The starting design was an antibody Fv directed at a transcription regulator PadR N-terminal domain-containing protein. It sat across a mostly helical face of the target, with its heavy chain reaching over to the neighboring strands. Nothing was measured in a lab: every structure and outcome here was computed.

Target sequence: MSIQVSSELLDGMVLALLKREDMYGYIITNRIAESVSISVSTMYPVLRRLTTAGLLETYDKPFQGRNRRYYRITVAGRMKLVEILKDWEQYKISLDEILYPKNEKHHTREGVK

Starting design: VH: QVQLVQSGAEVKKPGSSVKVSCKASGYTFTDYAIHWVRQAPGQGLEWIGYIVIGYDDIEYNQKFKDKATITADESTNTAYMELSSLRSEDTAVYYCARSIRGFRYWGQGTLVTVSS VL: DIQMTQSPSTLSASVGDRVTITCSASSSISYIHWYQQKPGKAPKLLIYTTSNLASGVPARFSGSGSGTEFTLTISSLQPDDFATYYCHQTWELPFTFGQGTKVEVK

In silico complex, binder last:
């Protein structure tokens, strides 16, 4: 069983990949889908939505006699990524407190249970 | 159960063309790309290209861009690869395969023999 | 293009042997896949994403590696394991396979 990825985290993963370099749709999809359980039919609407929201832009680059559509993160996309990373950090801390409980050091030592 | 069933073996003359089919079942056809891979007799595997079904996203290995044309028909859940201007060195087994997380499902292969 | 080079090209082994096949990438990549192929059959996925065992694959198969060097290990070779093995990268287009390693009876 795998942990599902929220829509906001999926947006963040796309933006983070594209912060490093421009990519075309299938490579973005392939890299994310190899890490988390999603389909191409999930990813292509995400790319479209982020583009429509102005967080990504596209351009065509000649390749093998055809134009290949590349995605590029925008300034608005970089700002959104900062937001997502901040929210993720808070979420990680909160979730880890629940998933990995640890004893605070006190005057009374908790014994082995 | 995921299945990819390919069309039968073909014997072709040089200069002709051939269209190999790959019928998918057991999953939603538009959820995954279909890839094409070739294996010449006694040789290794070569990736030809892919199609992302329903999104008009098709890419080719540069080696095959003037040789292969990849298409699909959503109404029949079938992917196709057409090979043009056949030569003897195009003799090979041609496989379709489905991603993700490696090529998990493969067709049985279609032998295309090009001889005079 | 990322070239994948397997070593050795041919390996003679006996049932019970520990077999190791290596795969080198021409540039750093995050993961690879391994396939087994027997004559006249389609390749079969063994290991995906470097170290994950595909469904129905015996536990004697394992994978490891990172960057440019990856390995497939068979802990105790069985008669069913005489076959050709391919590594495969799907990190960057064009996707590329190693040239194959034939494991044959000593």
């Amino acid at each position: 069983m795998s942990i599902q990825v929220s829509s906001e985290l999926l947006d963040g993963m796309v933006l983070a990949l594209l912060k490093r370099e421009d990519m075309y749709g299938y490579i973005i999809t392939n890299r994310i889908a190899e890490s988390v359980s999603i389909s191409v039919s999930t990813m292509y609407p995400v790319l479209r939505r982020l583009t429509t929201a102005g967080l990504l832009e596209t351009y065509d680059k000649p390749f093998q006699g055809r134009n290949r559509r590349y995605y590029r993160i925008t300034v608005a996309g970089r700002m959104k990524l900062v937001e997502i990373l901040k929210d993720w950090e808070q979420y990680k801390i909160s979730l880890d407190e629940i998933l990995y409980p640890k004893n605070e050091k006190h005057h009374t030592r908790e014994g082995v249970k | 159960q995921v299945q990819l069933v390919q069309s039968g073996a073909e014997v072709k003359k040089p200069g002709s063309s051939v269209k190999v089919s790959c019928k998918a079942s057991g999953y939603t056809f538009t959820d995954y790309a279909i890839h094409w891979v070739r294996q010449a007799p006694g040789q290794g595997l070569e990736w030809i290209g892919y199609i992302v079904i329903g999104y008009d996203d098709i890419e080719y290995n540069q080696k095959f861009k003037d040789k292969a044309t990849i298409t699909a028909d959503e109404s029949t859940n079938t992917a196709y690869m057409e090979l043009s201007s056949l030569r003897s060195e195009d003799t090979a087994v041609y496989y379709c395969a489905r991603s993700i997380r490696g090529f998990r499902y493969w067709g049985q292969g279609t032998l295309v023999t090009v001889s005079s | 293009d990322i070239q994948m080079t397997q070593s050795p090209s041919t390996l003679s082994a006996s049932v019970g042997d520990r077999v190791t096949i290596t795969c080198s990438a021409s540039s750093s990549i995050s993961y690879i896949h391994w396939y087994q192929q027997k004559p006249g059959k389609a390749p079969k996925l063994l290991i995906y994403t470097t170290s994950n065992l595909a469904s129905g694959v015996p536990a004697r198969f394992s994978g490891s590696g990172s960057g440019t060097e990856f390995t497939l290990t068979i802990s105790s070779l069985q008669p069913d394991d005489f076959a050709t093995y391919y590594c495969h990268q799907t990190w960057e287009l064009p996707f590329t396979f190693g040239q194959g390693t034939k494991v044959e009876v000593k």

Residues are numbered sequentially along each chain, not by an antibody scheme. The target's Tyr26 lay among heavy-chain Ala33, His35, Tyr50, Val52 and Ser99 and light-chain Phe95. The third heavy-chain loop and the light chain met the target helix bearing Asn30 to Glu34, while the second heavy-chain loop reached target Tyr44, Arg66 and Arg68.

## Design 1: heavy-chain I100P

The I100P variant's predicted engagement with the target intensified greatly, making it the running best. Ile100 had rested against target Ala33, and proline touched Glu34 and Val40 as well. Light-chain His33 and Thr49 also gained contacts with target Glu34, although some heavy-chain packing on target Tyr26 and Gln64 was lost. A more compact residue may have let the loop settle better against the helix.

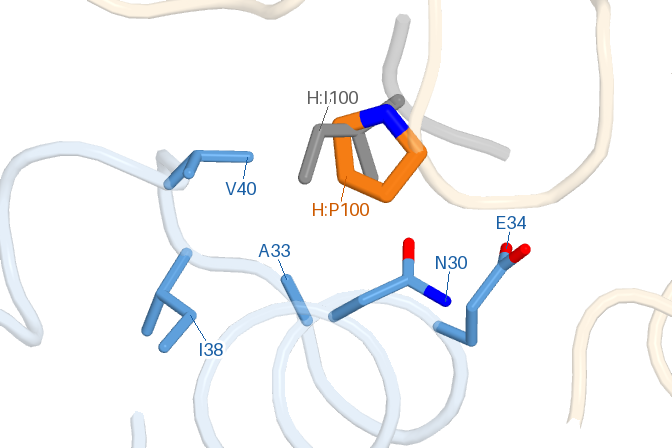
Heavy-chain I100P, with the old side chain in gray, the new one in orange, and target residues including Ala33, Glu34 and Val40 in blue. Throughout, dashed lines are the polar contacts of just the one model drawn; only those that persist from model to model count as bonds in the text.

## Design 2: heavy-chain S99Y and light-chain W91D

Given S99Y and W91D, the binder was expected to bind far worse than the running best, and it could not be placed reliably. Ser99 had only grazed target Tyr26, while Trp91 had packed against target Arg31 and made a backbone hydrogen bond to it. Tyrosine may have crowded its site, or aspartate may have lacked the broad surface of tryptophan, but the two effects could not be separated.

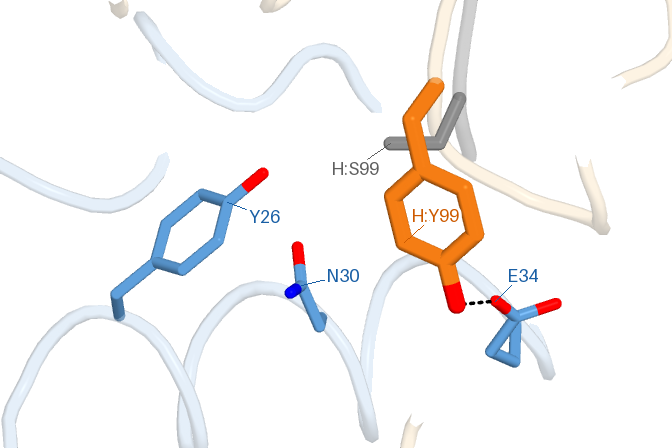
Heavy-chain S99Y beside target Tyr26, Asn30 and Glu34.

## Design 3: heavy-chain R101K

In the model, the R101K variant looked like neither a better nor a worse binder than the running best, and it was not kept. Lysine preserved arginine's charge, along with its packing and backbone hydrogen bond to target Glu34. It added hydrogen bonds to the target backbone at Ala33, Glu34 and Val36, to no evident benefit.

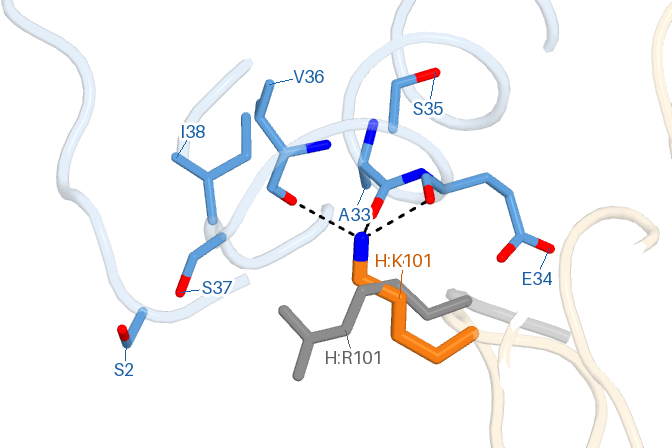
Heavy-chain R101K near target Ala33, Glu34 and Val36.

## Design 4: light-chain I32L

The computed binding outcome for I32L, compared with the running best, was a wash. Neither of these similar hydrophobic residues made steady contact with the target, which probably explains the indifference. Isoleucine stayed.

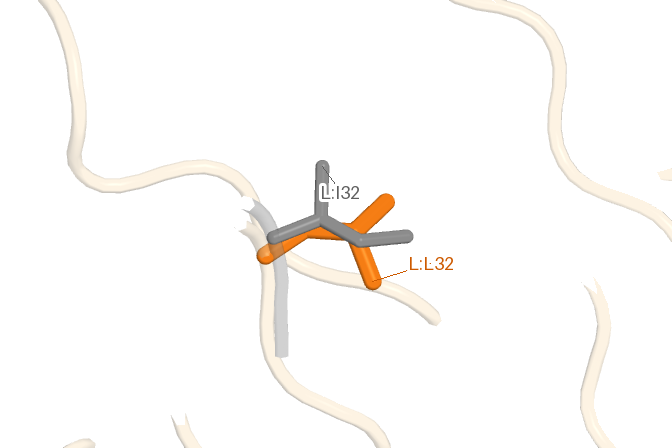
Light-chain I32L, with no target residue close enough to be drawn.

## Design 5: heavy-chain Y55W

In the prediction, Y55W rendered the binder less sticky toward the target, so it was set aside. Tyr55 had lain against target Ser41 and Tyr44, whereas tryptophan kept only Tyr44. The larger ring system may have fitted this helix surface less well.

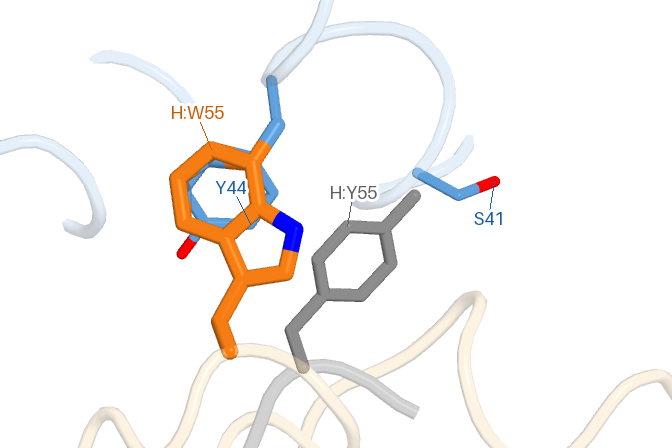
Heavy-chain Y55W beside target Ser41 and Tyr44.

## Design 6: heavy-chain R101S

With R101S, modelled binding came out about equal to the running best, which kept its arginine. Serine retained the backbone hydrogen bond to target Glu34 but not the packing, and light-chain His33 lost its bond to that glutamate. Together with the lysine result, this suggested that position 101 worked mainly through its backbone.

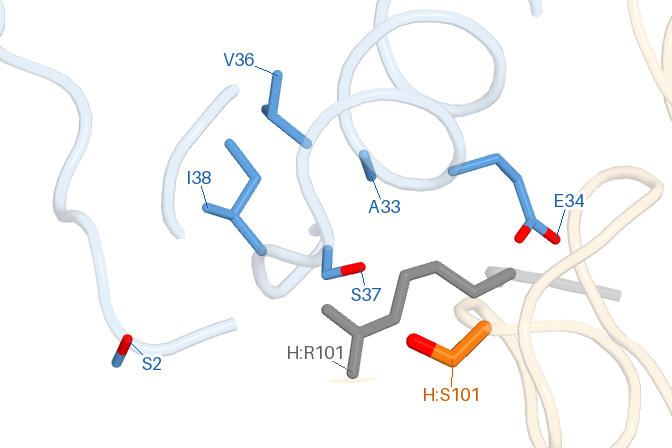
Heavy-chain R101S near target Ala33, Glu34 and Val36.

## Design 7: light-chain F95P

The F95P variant's predicted engagement with the target faded sharply, and the substitution was dropped. Phe95 had pressed against target Tyr26, which proline scarcely reached. Heavy-chain His35 and Val52 also lost their hold on that tyrosine, and a new backbone hydrogen bond to it from light-chain Thr90 did not compensate. The phenyl ring probably formed one wall of the pocket around it.

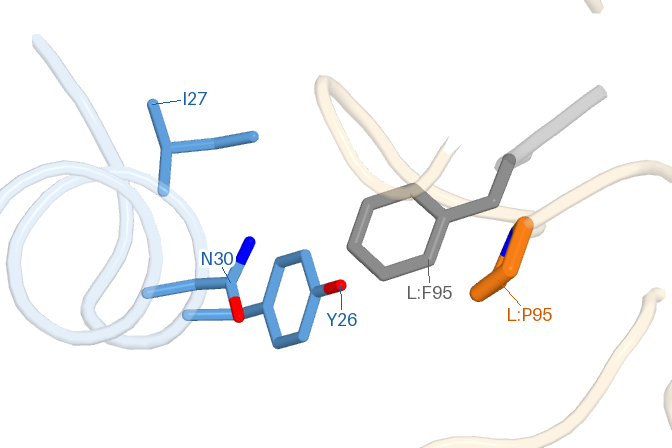
Light-chain F95P with target Tyr26, Ile27 and Asn30.

## Design 8: heavy-chain D57G

Given D57G, the binder was expected to bind worse than the running best, so aspartate remained. Asp57 had hydrogen-bonded to target Tyr44, while glycine made no lasting contact. Heavy-chain Asp56 picked up contacts with target Tyr26, but heavy-chain His35 lost its bond there. Besides removing a polar partner, glycine may have loosened the loop.

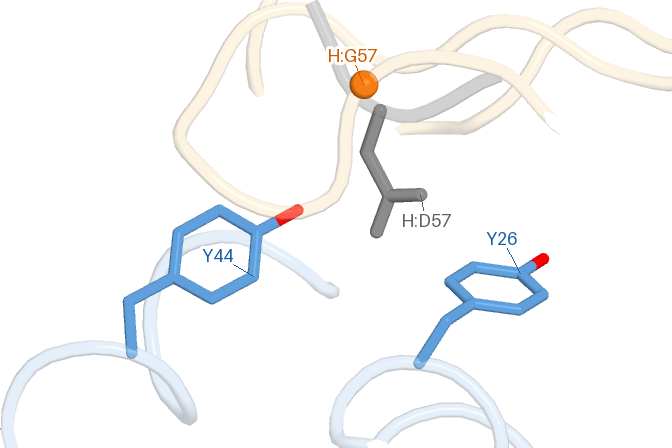
Heavy-chain D57G with target Tyr26 and Tyr44.

## Design 9: heavy-chain H35N

The modelled H35N variant looked like a far worse binder than the running best and was discarded. His35 had hydrogen-bonded to target Tyr26. Asparagine is also polar but may have been too short to stand in, though the variant's position on the target was too uncertain to tell.

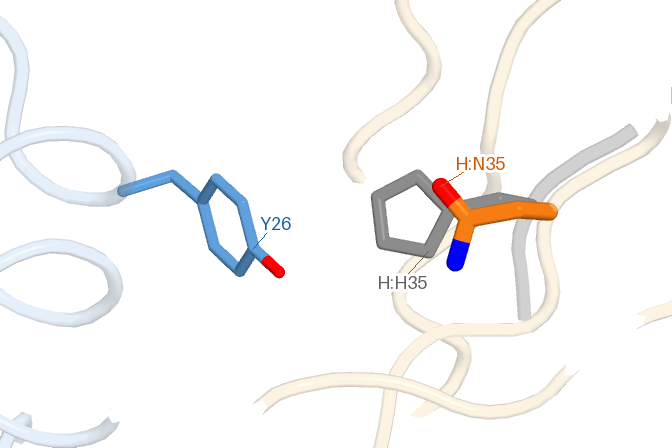
Heavy-chain H35N beside target Tyr26.

## Design 10: heavy-chain P100T

Against the running best, the predicted binding outcome for P100T was a draw, and proline stayed. Threonine touched target Ala33 but not Glu34 or Val40, while heavy-chain Ala33 regained its packing on target Tyr26. Proline's ring and extra contacts therefore seemed dispensable. Being smaller than the original isoleucine may have mattered more.

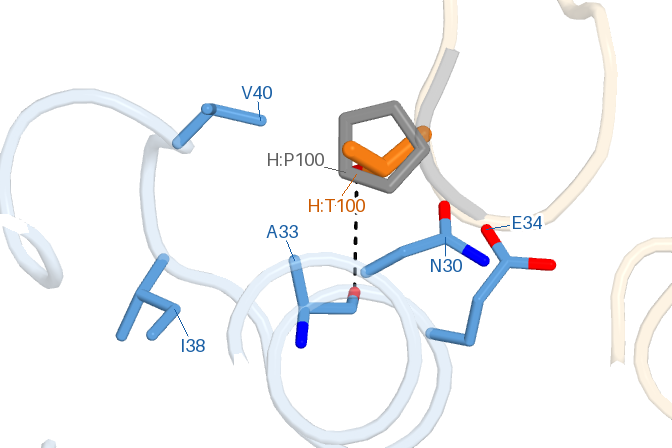
Heavy-chain P100T near target Ala33, Glu34 and Val40.

## Design 11: light-chain Y31G

As computed, Y31G rendered the binder much less sticky toward the target, and it was not adopted. Tyr31 had leaned on target Glu34, and the glycine variant gave no trustworthy bound arrangement. Losing the ring plausibly removed a surface that held the light chain against the helix, though added loop flexibility could also have contributed.

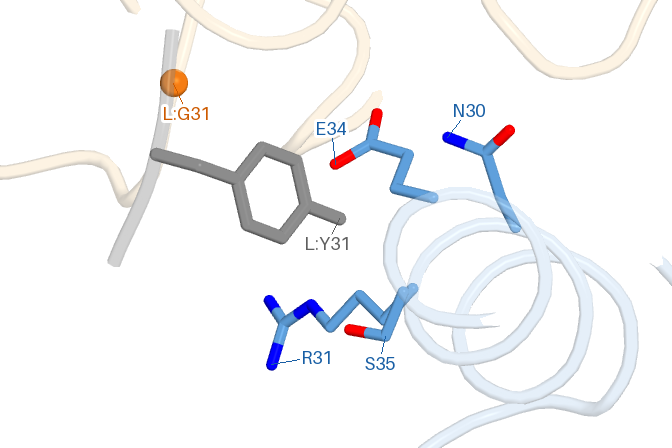
Light-chain Y31G with target Asn30, Arg31, Glu34 and Ser35.

## Design 12: heavy-chain Y55F

With Y55F, predicted binding came out far weaker than for the running best, so tyrosine was retained. Phenylalanine still sat against target Ser41 and Tyr44. Elsewhere, the heavy chain gained contacts with target Tyr26 and lost some with Phe63 and Gln64. These shifts did not explain so large a drop. Both phenylalanine and tryptophan lack tyrosine's hydroxyl, hinting that it mattered even without an evident hydrogen bond to the target.

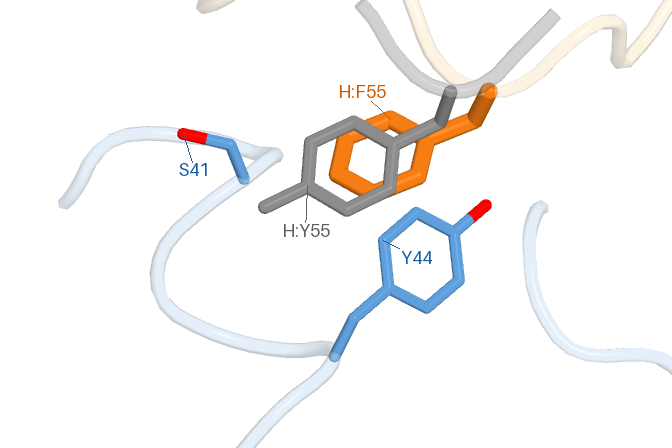
Heavy-chain Y55F beside target Ser41 and Tyr44.

## Design 13: heavy-chain A33D

The A33D variant's modelled engagement with the target intensified, and it became the running best, carrying I100P along. Alanine had merely brushed target Tyr26, whereas aspartate hydrogen-bonded to it. A carboxylate is a good acceptor for a tyrosine hydroxyl, which probably accounted for the gain. Heavy-chain Glu59 also gained packing on target Arg68, while heavy-chain Val52 slipped off target Val40.

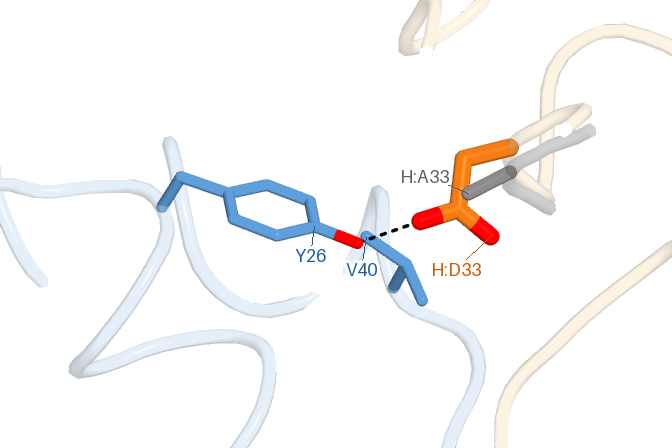
Heavy-chain A33D with target Tyr26 and Val40.

## Design 14: heavy-chain D57G and light-chain T49Y

Given D57G and T49Y, the binder was expected to bind far worse than the running best, and neither was kept. Asp57 had bonded to target Tyr44 and Thr49 had rested on target Glu34, but no dependable complex emerged for the variant. D57G had already been unfavorable alone on the earlier running best. A bulky tyrosine may have added crowding at the helix, although T49Y was never tried separately.

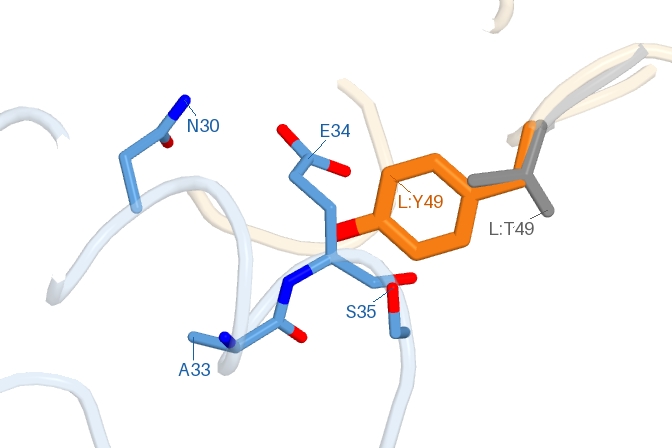
Light-chain T49Y, laid onto the earlier design's pose, near target Asn30, Ala33, Glu34 and Ser35.

## Design 15: heavy-chain E59Y and S99N

In the prediction, the variant with E59Y and S99N looked like a better binder than the running best, and both substitutions were carried forward. Glu59 had touched target Phe63 and formed a salt bridge with Arg68. Tyr59 instead lay against the target's aromatic Tyr24 and Phe63, while heavy-chain Asp57 took over the salt bridge and bonded to target Tyr24. Where Ser99 had hardly reached target Tyr26, asparagine's amide hydrogen-bonded to both Tyr26 and Asn30. Either substitution, or both, could have supplied the gain.

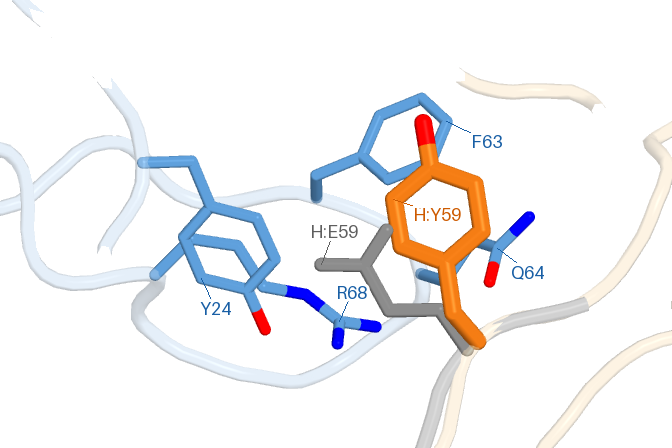
Heavy-chain E59Y with target Tyr24, Phe63, Gln64 and Arg68.

## What this target wants

Design 15 was the overall best, with heavy-chain A33D, E59Y, S99N and I100P and an unchanged light chain. Its interface was modelled with confidence, and it was predicted to bind far better than the start.

Final design: VH: QVQLVQSGAEVKKPGSSVKVSCKASGYTFTDYDIHWVRQAPGQGLEWIGYIVIGYDDIYYNQKFKDKATITADESTNTAYMELSSLRSEDTAVYYCARNPRGFRYWGQGTLVTVSS VL: DIQMTQSPSTLSASVGDRVTITCSASSSISYIHWYQQKPGKAPKLLIYTTSNLASGVPARFSGSGSGTEFTLTISSLQPDDFATYYCHQTWELPFTFGQGTKVEVK

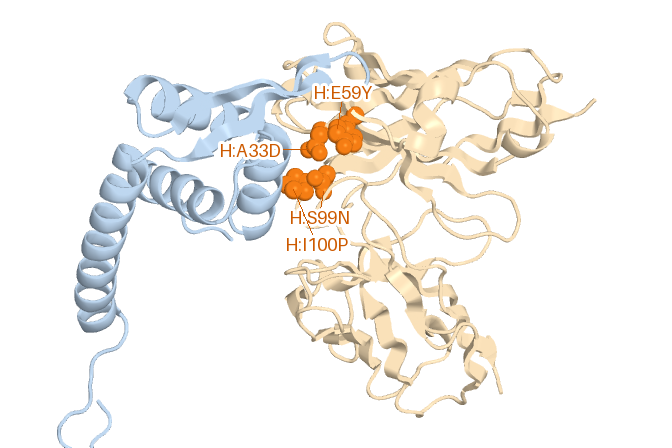
The whole final complex, with the target in pale blue, the binder in pale orange, and side chains that differ from the start as orange spheres.

The predictions favored enclosing target Tyr26 with both polar partners and an aromatic wall: aspartate at heavy-chain 33, histidine at heavy-chain 35 and phenylalanine at light-chain 95. Along the helix bearing target Ala33 and Glu34, they favored a compact proline or threonine at heavy-chain 100 and a tyrosine at light-chain 31. Heavy-chain 101 accepted arginine, lysine or serine, each keeping its backbone hydrogen bond.

Near target Tyr44, the preferred heavy-chain residues were Tyr55 and Asp57. Heavy-chain Tyr59, facing the target's aromatic patch, and Asn99, bridging target Tyr26 and Asn30, were favored as a pair.

The predictions argued against cutting contact side chains back to glycine, shortening the residues around target Tyr26, or treating other aromatics as equivalent to heavy-chain Tyr55. Both designs that put tyrosine at heavy-chain 99 or light-chain 49 also fared poorly, although each carried a second substitution that could have been responsible.